# Shaping a minibinder for a Streptomyces acyl carrier protein

The target, an acyl carrier protein from Streptomyces: MTGITAQDMVRLLTESAGDLDFSGPPEDVLDLTFEELGCDSLALLETAARIQQDYGVELPDDLATGLATPRSLMEAINTSPAKAG

The starting binder, 93 residues long: PPPAERRRIEKWVDRAVFVFLLKNLPEVVRRYEEIVRNGVDEEAVEETVRDLADRLLREMGGLVNPEVERLVREITRKIIYRLVEKELERANQ

The predicted pose of the binder on its target:
């Protein structure tokens, strides 16, 4: 497994969005919607910009939906050939 | 318009701006990185805001009225200034 972990994803979200509306293991965050985690649109855009800057990957179009989750971002990062390290 | 209707309009405009910026994110990132690299100039920021807002308004077409246009411009400006601010913080670390 190369790429970003659930713990790394939670850290990125916390750095960009601040406190998340979730207490529990990082793996349980992956399937909650960003709305359920308390991320507003600005916080999510800041997170996406950070990911673009750090990893250079194309982000999923469904980020703008109320159904988007951190798993979508994690999968985009982990499956991108641009960051095969 | 009534407060509930105004809040509904603001919410969907906020989402429209968010979707547009996300769709164009590689360009948006390059632009605010360049602004910070060249030394932040408010004219450069305002030009970027205007360009992005104009493009979104063009895509929205018949959905645009004066209140929607004002909100698109206001929300886009808020976001771009925020991104420039965050990039300044990164550049200073």
């Amino acid at each position: 497994m190369t790429g970003i972990t659930a713990q790394d994803m939670v850290r990125l979200l916390t750095e960009s969005a601040g406190d998340l509306d979730f207490s529990g293991p990082p793996e349980d965050v992956l399937d909650l919607t960003f709305e359920e985690l308390g991320c507003d649109s600005l916080a999510l855009l800041e997170t996406a910009a950070r990911i673009q800057q750090d990893y250079g990957v194309e982000l999923p179009d469904d980020l703008a939906t109320g159904l988007a989750t951190p798993r979508s971002l994690m999968e985009a990062i982990n499956t991108s050939p641009a960051k095969a390290g | 318009p009534p407060p509930a209707e105004r809040r509904r309009i603001e919410k969907w405009v906020d989402r429209a701006v968010f979707v547009f910026l996300l769709k164009n994110l590689p360009e948006v990132v390059r632009r605010y990185e360049e602004i910070v690299r060249n030394g932040v100039d408010e004219e450069a920021v305002e030009e970027t805001v205007r360009d992005l807002a104009d493009r979104l308004l063009r895509e929205m077409g018949g959905l645009v009225n004066p209140e929607v246009e004002r909100l698109v411009r206001e929300i886009t400006r808020k976001i771009i200034y925020r991104l420039v601010e965050k990039e300044l913080e990164r550049a200073n670390q």

The site is mostly helical. Target L42, L44, L45, A48 and A49 form a hydrophobic surface that continues to L63 and A64, bordered by polar S41, E46, Q52, Q53 and D54. The binder covers it with helix 1, including F18, L21, L22, L25 and V29, and helix 3, including I79 and L83.

All structures and binding effects here come from computation, not from measurement. Every replacement is in the binder, and each design is made from, and compared with, the best design so far. Replacements carry forward only where stated.

## The polar edge at target E46 and Q53

Q: What is E33->D + L83->K likely to do to binding?

A: Likely diminish it greatly. K83 forms a salt bridge with target E46, but the shorter D33 loses the hydrogen bond to target Q53, and binder Y32 lets go of that glutamine too. The new charge pair apparently cannot make up for a loosened edge.

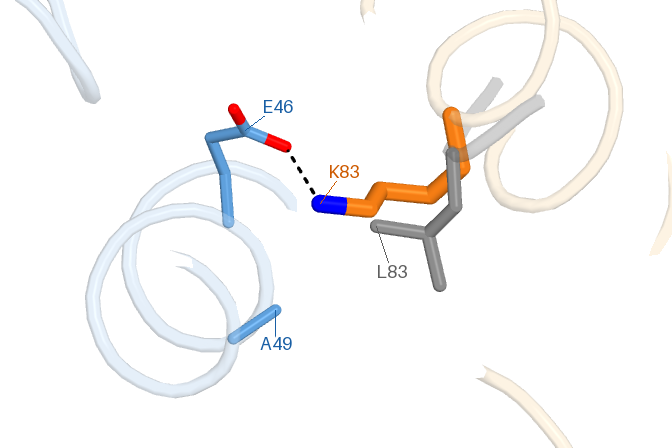
L83->K beside target E46 and A49, with the old side chain gray, the new one orange and target residues blue. The close-ups each come from a single predicted structure, whose polar contacts are dashed; the text counts only contacts that most of the models share.

Q: Is the binder predicted to be worse after E33->R + E87->A?

A: Yes, it is predicted to bind worse. Both glutamates hydrogen-bond to target Q53, whereas R33 only rests against it and A87 makes no lasting contact. Losing both acceptors for the glutamine's amide may be the cost.

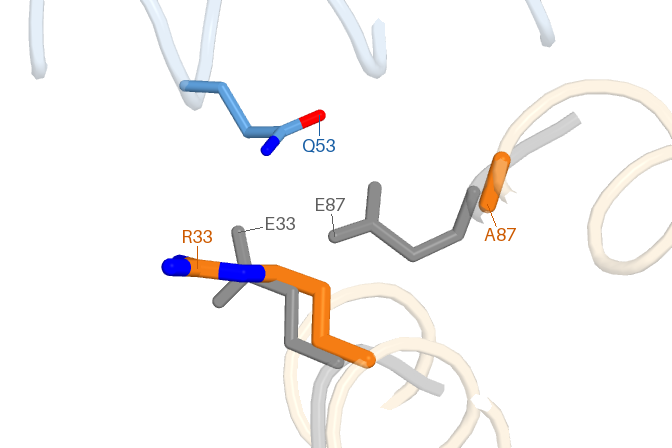
E33->R + E87->A around target Q53.

## Around target S41 and L45

Q: What is the expected affinity change for L21->F + I80->F?

A: None to speak of. Binder position 21 lies against target L45 as either leucine or phenylalanine, and position 80 has no stable contact in either form. The larger rings find no new partners.

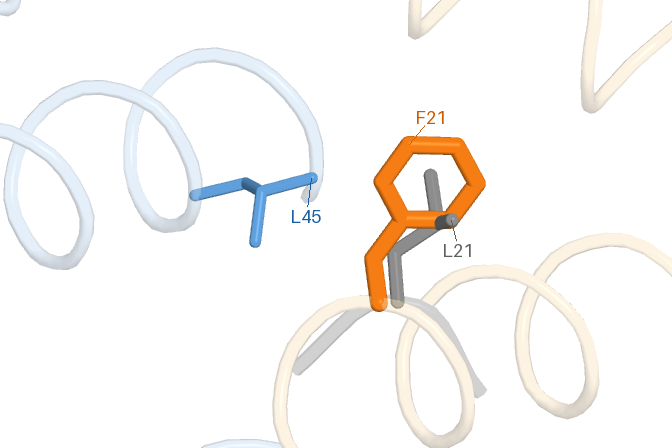
L21->F next to target L45.

Q: Consider F18->L + Y32->R. Does it raise, lower or preserve predicted binding?

A: It raises it, and both replacements carry forward. L18 keeps the ring's contacts with target S41, L44 and L45 and adds A64. R32 hydrogen-bonds to target Q53, as tyrosine does, and also pairs with target E46, which gives up its bridge to binder R82. A long cationic side chain seems suited to linking these polar residues, though the two replacements are not separated here.

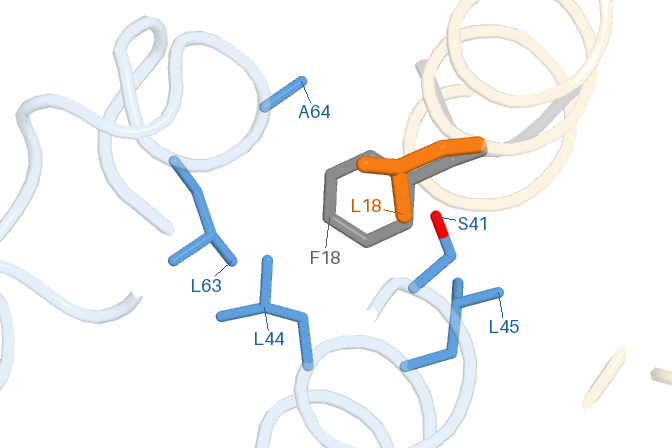
F18->L among target S41, L44, L45, L63 and A64.

Q: Does D14->E + L18->F make the modelled binder stickier?

A: No, about equally sticky. E14 loses the hydrogen bond to target S41, F18 touches the same residues as leucine, and binder I79 picks up target L42. Either hydrophobic residue seems acceptable at 18, which hints that R32 matters more in the previous design.

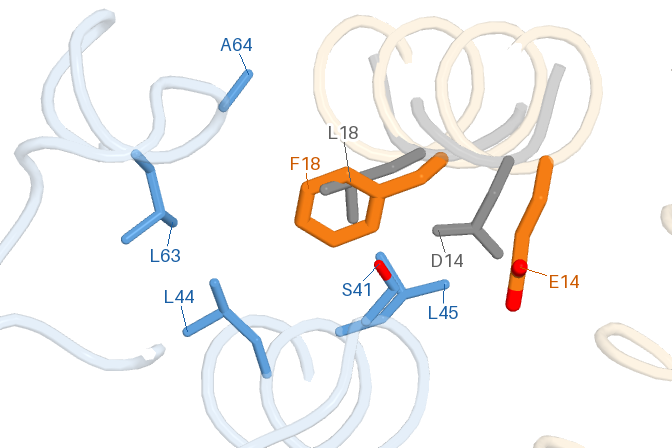
D14->E + L18->F with target S41, L44, L45, L63 and A64.

Q: What is D14->R + P26->D likely to do to binding?

A: Likely diminish it. D26 gains a hydrogen bond to target Q52, which proline only grazes, while R14 gives up the one to target S41. This trade of bonds does not by itself explain the decline.

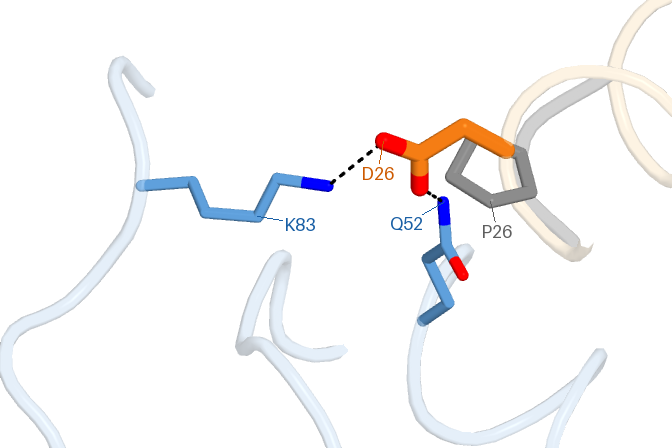
P26->D with target Q52 and K83.

Q: After E33->Q + I79->F, is the binder predicted to be worse than the best design so far?

A: No, it is predicted to bind better, and both replacements stay. Isoleucine at 79 reaches only target L45, but phenylalanine spans S41, L42 and L45, and binder K78 now meets L42 too. Q33 leans on target Q53 without the former hydrogen bond. Broader burial of the target's leucines is a plausible source of the gain.

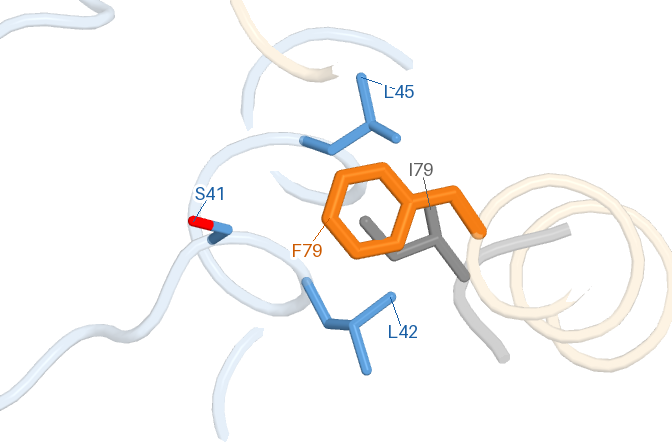
I79->F facing target S41, L42 and L45.

## Along the target helix from L42 to D54

Q: What affinity change should we expect for P26->S + R82->Y?

A: Essentially none. S26 turns proline's contact with target Q52 into a hydrogen bond. Y82 keeps arginine's contact with target L42, adds E46 and hydrogen-bonds to the backbone of target S16. Such peripheral bonds may earn little because they replace bonds to water.

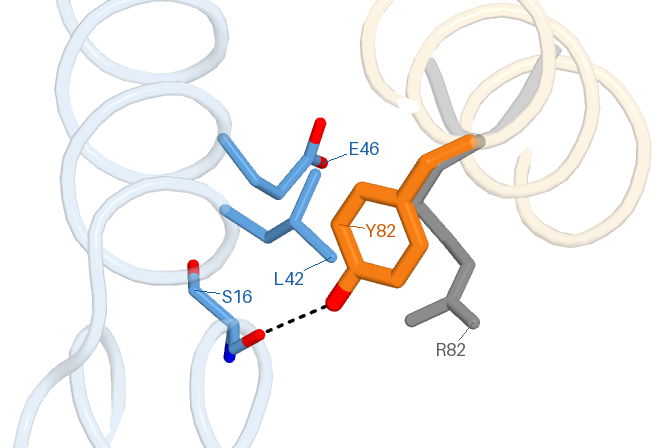
R82->Y near target S16, L42 and E46.

Q: Consider L25->M + R32->P + F79->E. Does predicted binding rise, fall or hold?

A: It falls sharply, and no reliable bound arrangement emerges, so the reasons are conjecture. Proline may disrupt helix 1 while removing the links to target E46 and Q53, and glutamate would put a charge against target L42 and L45. Methionine, replacing a leucine beside target A48, A49 and Q52, is chemically the mildest change.

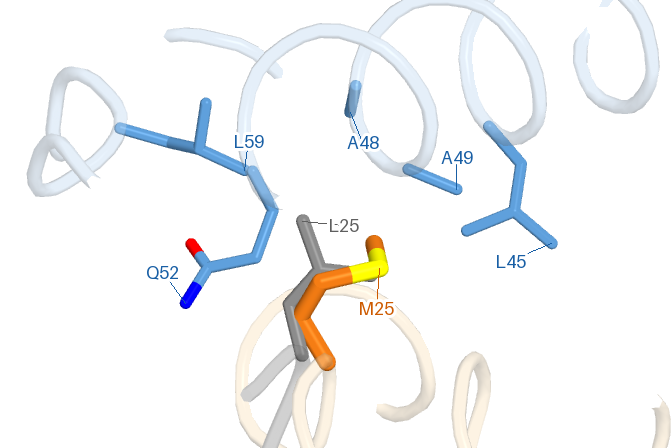
L25->M with target L45, A48, A49, Q52 and L59.

Q: Should we expect V29->R + R90->Q to make the binder stickier?

A: No, far less sticky. R29 keeps valine's neighbours, target A49, Q52 and Q53, but binder R32 loses its hydrogen bond to Q53 and binder Q33 its contact there. Q90 also forfeits a salt bridge to target D54. The bulky arginine may crowd the polar network.

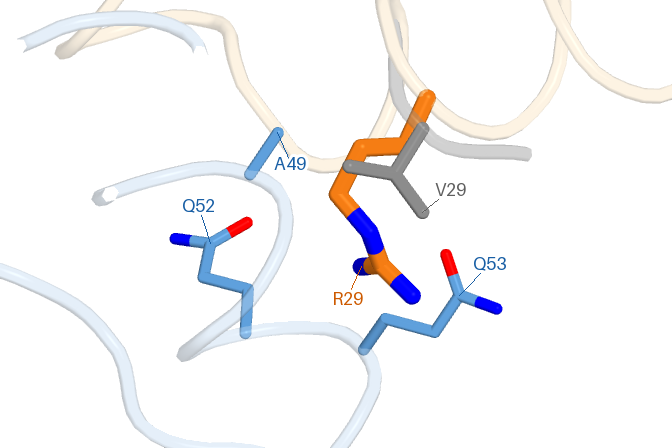
V29->R opposite target A49, Q52 and Q53.

Q: What is the likely effect of L18->S + R90->N on binding?

A: Likely a weakening. L18 covers target S41, L45 and A64, whereas serine hardly reaches S41, and N90 drops the bridge to target D54. Lost hydrophobic cover and lost charge pairing could both contribute.

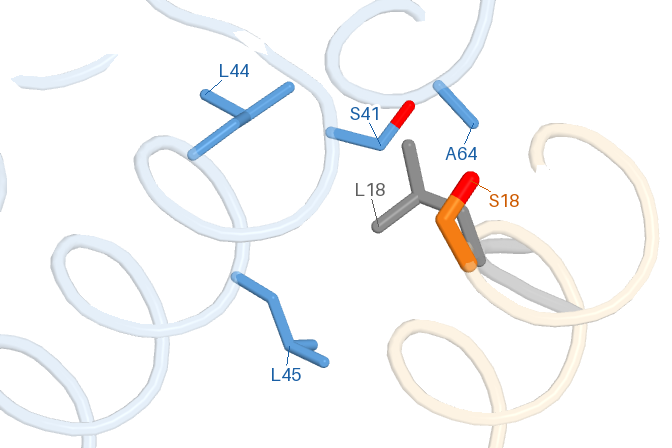
L18->S beside target S41, L44, L45 and A64.

Q: Is the binder predicted to be worse after P26->S + F79->I?

A: Yes, worse. S26 hydrogen-bonds to target Q52, but I79 retreats from target S41 and L42, keeping only L45. Since S26 is tolerated alongside Y82, suspicion falls on the missing ring.

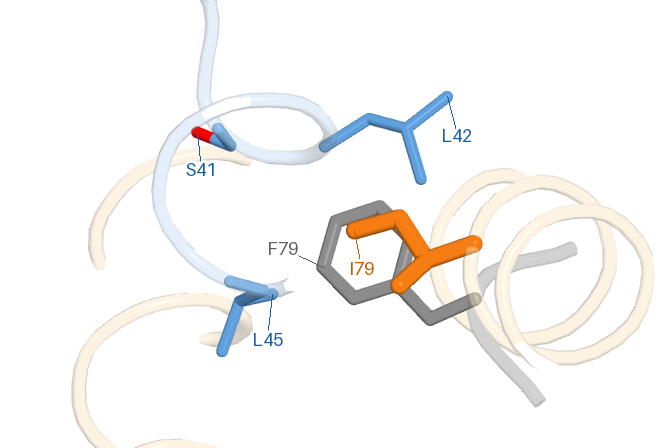
F79->I with target S41, L42 and L45.

Q: What is the expected affinity change for L18->A + R32->H + L83->R?

A: A large decrease. R83 keeps leucine's contact with target L45, reaches A49 and pairs with E46. However, H32 holds neither target E46 nor Q53, and A18 loses touch with target L45 and A64. As with lysine, a salt bridge from position 83 seems unable to offset losses elsewhere.

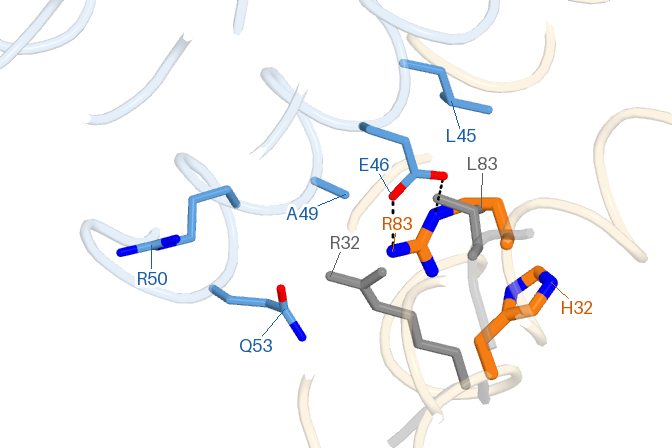
R32->H + L83->R among target L45, E46, A49, R50 and Q53.

## The middle of binder helix 1 and its neighbours

Q: Consider L22->V + P26->F + E87->I. Does it raise, lower or preserve computed binding?

A: It lowers it. L22 touches target L45, L63 and A64, while the shorter valine retains only L63. F26 scarcely meets proline's partner, target Q52, and I87 cannot keep the hydrogen bond to target Q53. Contact thins at all three positions, so any could be responsible.

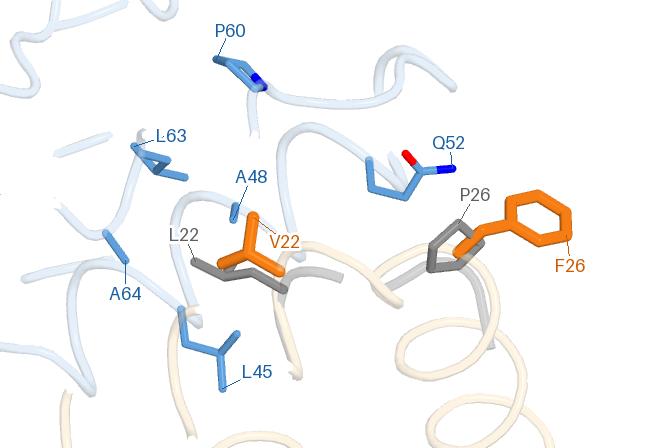
L22->V + P26->F near target L45, Q52, L63 and A64.

Q: Does L22->W + P26->K + R50->D make the modelled binder stickier?

A: Yes, stickier, and all three carry forward. W22 leaves target L45 but keeps L63 and A64, adds L44, A48, L59, D61 and L73, and hydrogen-bonds to the target backbone at L59 and P60. Its broad ring and NH donor appear to suit this hydrophobic patch edged by a loop. K26 preserves contact with target Q52, and binder position 50, on helix 2, stays off the interface. The contacts point to tryptophan, although it is not tested alone.

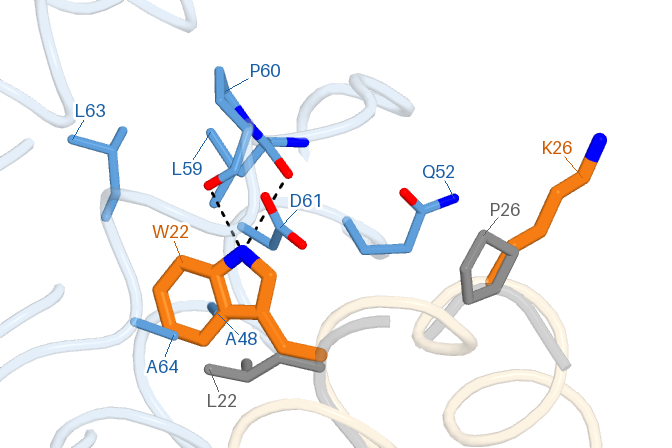
L22->W + P26->K with target A48, Q52, L59, P60, D61, L63 and A64.

Q: What is V19->A + L25->Y + R32->Q likely to do to binding?

A: Likely diminish it greatly, and the binder can no longer be placed with any certainty. V19 only brushes the target, but L25 sits against target A48, A49 and Q52, where tyrosine may be too large. Neutral Q32 also cannot form arginine's salt bridge to target E46.

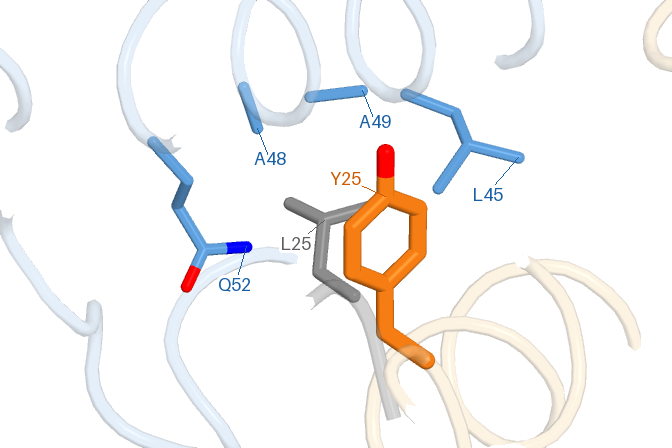
L25->Y facing target L45, A48, A49 and Q52.

Q: After L18->F + L21->F + F79->I, is predicted binding worse than in the best design so far?

A: Yes, it is worse. F18 adds target S41 and L44, and F21 stays on target L45, but I79 loses S41. Binder D14, W22 and L83 also lose their respective contacts with target S41, D61 and L45. Phenylalanine is tolerated at 18 and 21 in earlier designs, which again suggests that the ring at 79 matters.

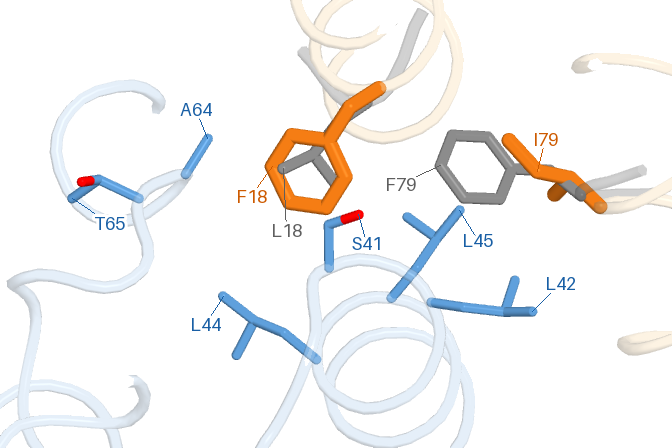
L18->F + F79->I around target S41, L42, L44, L45 and A64.

Q: What affinity change is expected for W22->L + R32->Y + F79->I?

A: A large decrease. L22 reaches only target L45 and L63, with no backbone hydrogen bonds. Y32 loses the bonds to target E46 and Q53, and I79 leaves target S41. Binder R15 gains target T65 and binder R82 pairs with target E46, apparently too little to compensate.

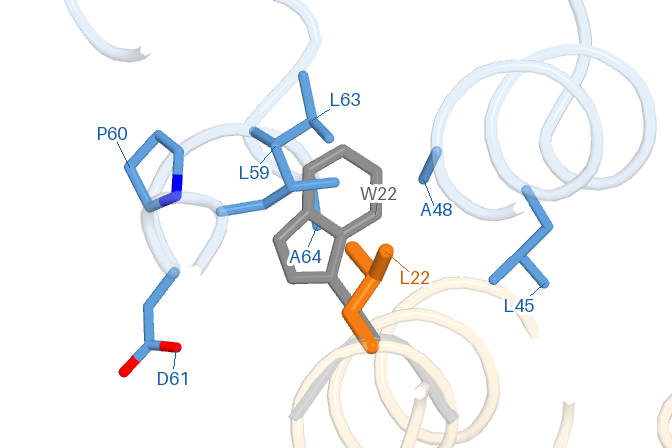
W22->L with target L45, A48, L59, P60, D61, L63 and A64.

## The whole interface

The best design overall carries F18->L + L22->W + P26->K + Y32->R + E33->Q + R50->D + I79->F. Its interface is confidently modelled, and it is predicted to bind far better than the start.

Its sequence: PPPAERRRIEKWVDRAVLVFLWKNLKEVVRRRQEIVRNGVDEEAVEETVDDLADRLLREMGGLVNPEVERLVREITRKFIYRLVEKELERANQ

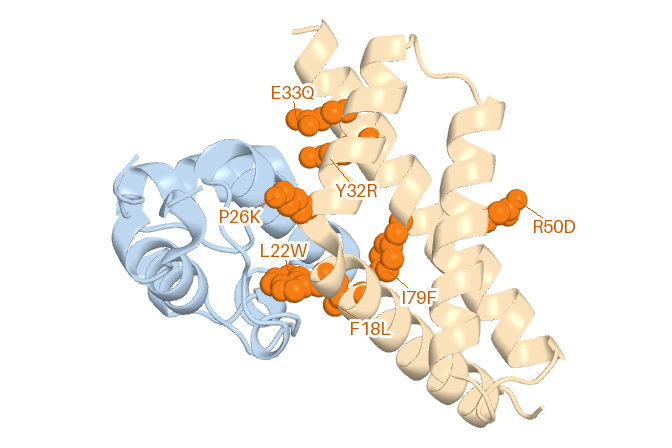
The final complex, with the target pale blue, the binder pale orange and side chains that differ from the start as orange spheres.

The predictions favor a hydrophobic centre with a polar border, though every lesson comes from combined replacements. On the binder, they favor tryptophan at 22 beside target L59 to A64, phenylalanine at 79 over target S41, L42 and L45, and arginine at 32 linking target E46 and Q53. Leucine or phenylalanine serves at binder 18 and 21. The best design also keeps aliphatic L25 and V29 over the target's alanines, and E87 bonded to target Q53.

Designs fare worse in the predictions when they shrink binder 18 or 22, give up R32 or F79, put larger residues at 25 or 29, or place a positive charge at 83. An extra peripheral hydrogen bond or salt bridge appears to be a poor trade for hydrophobic cover or the network around target Q53.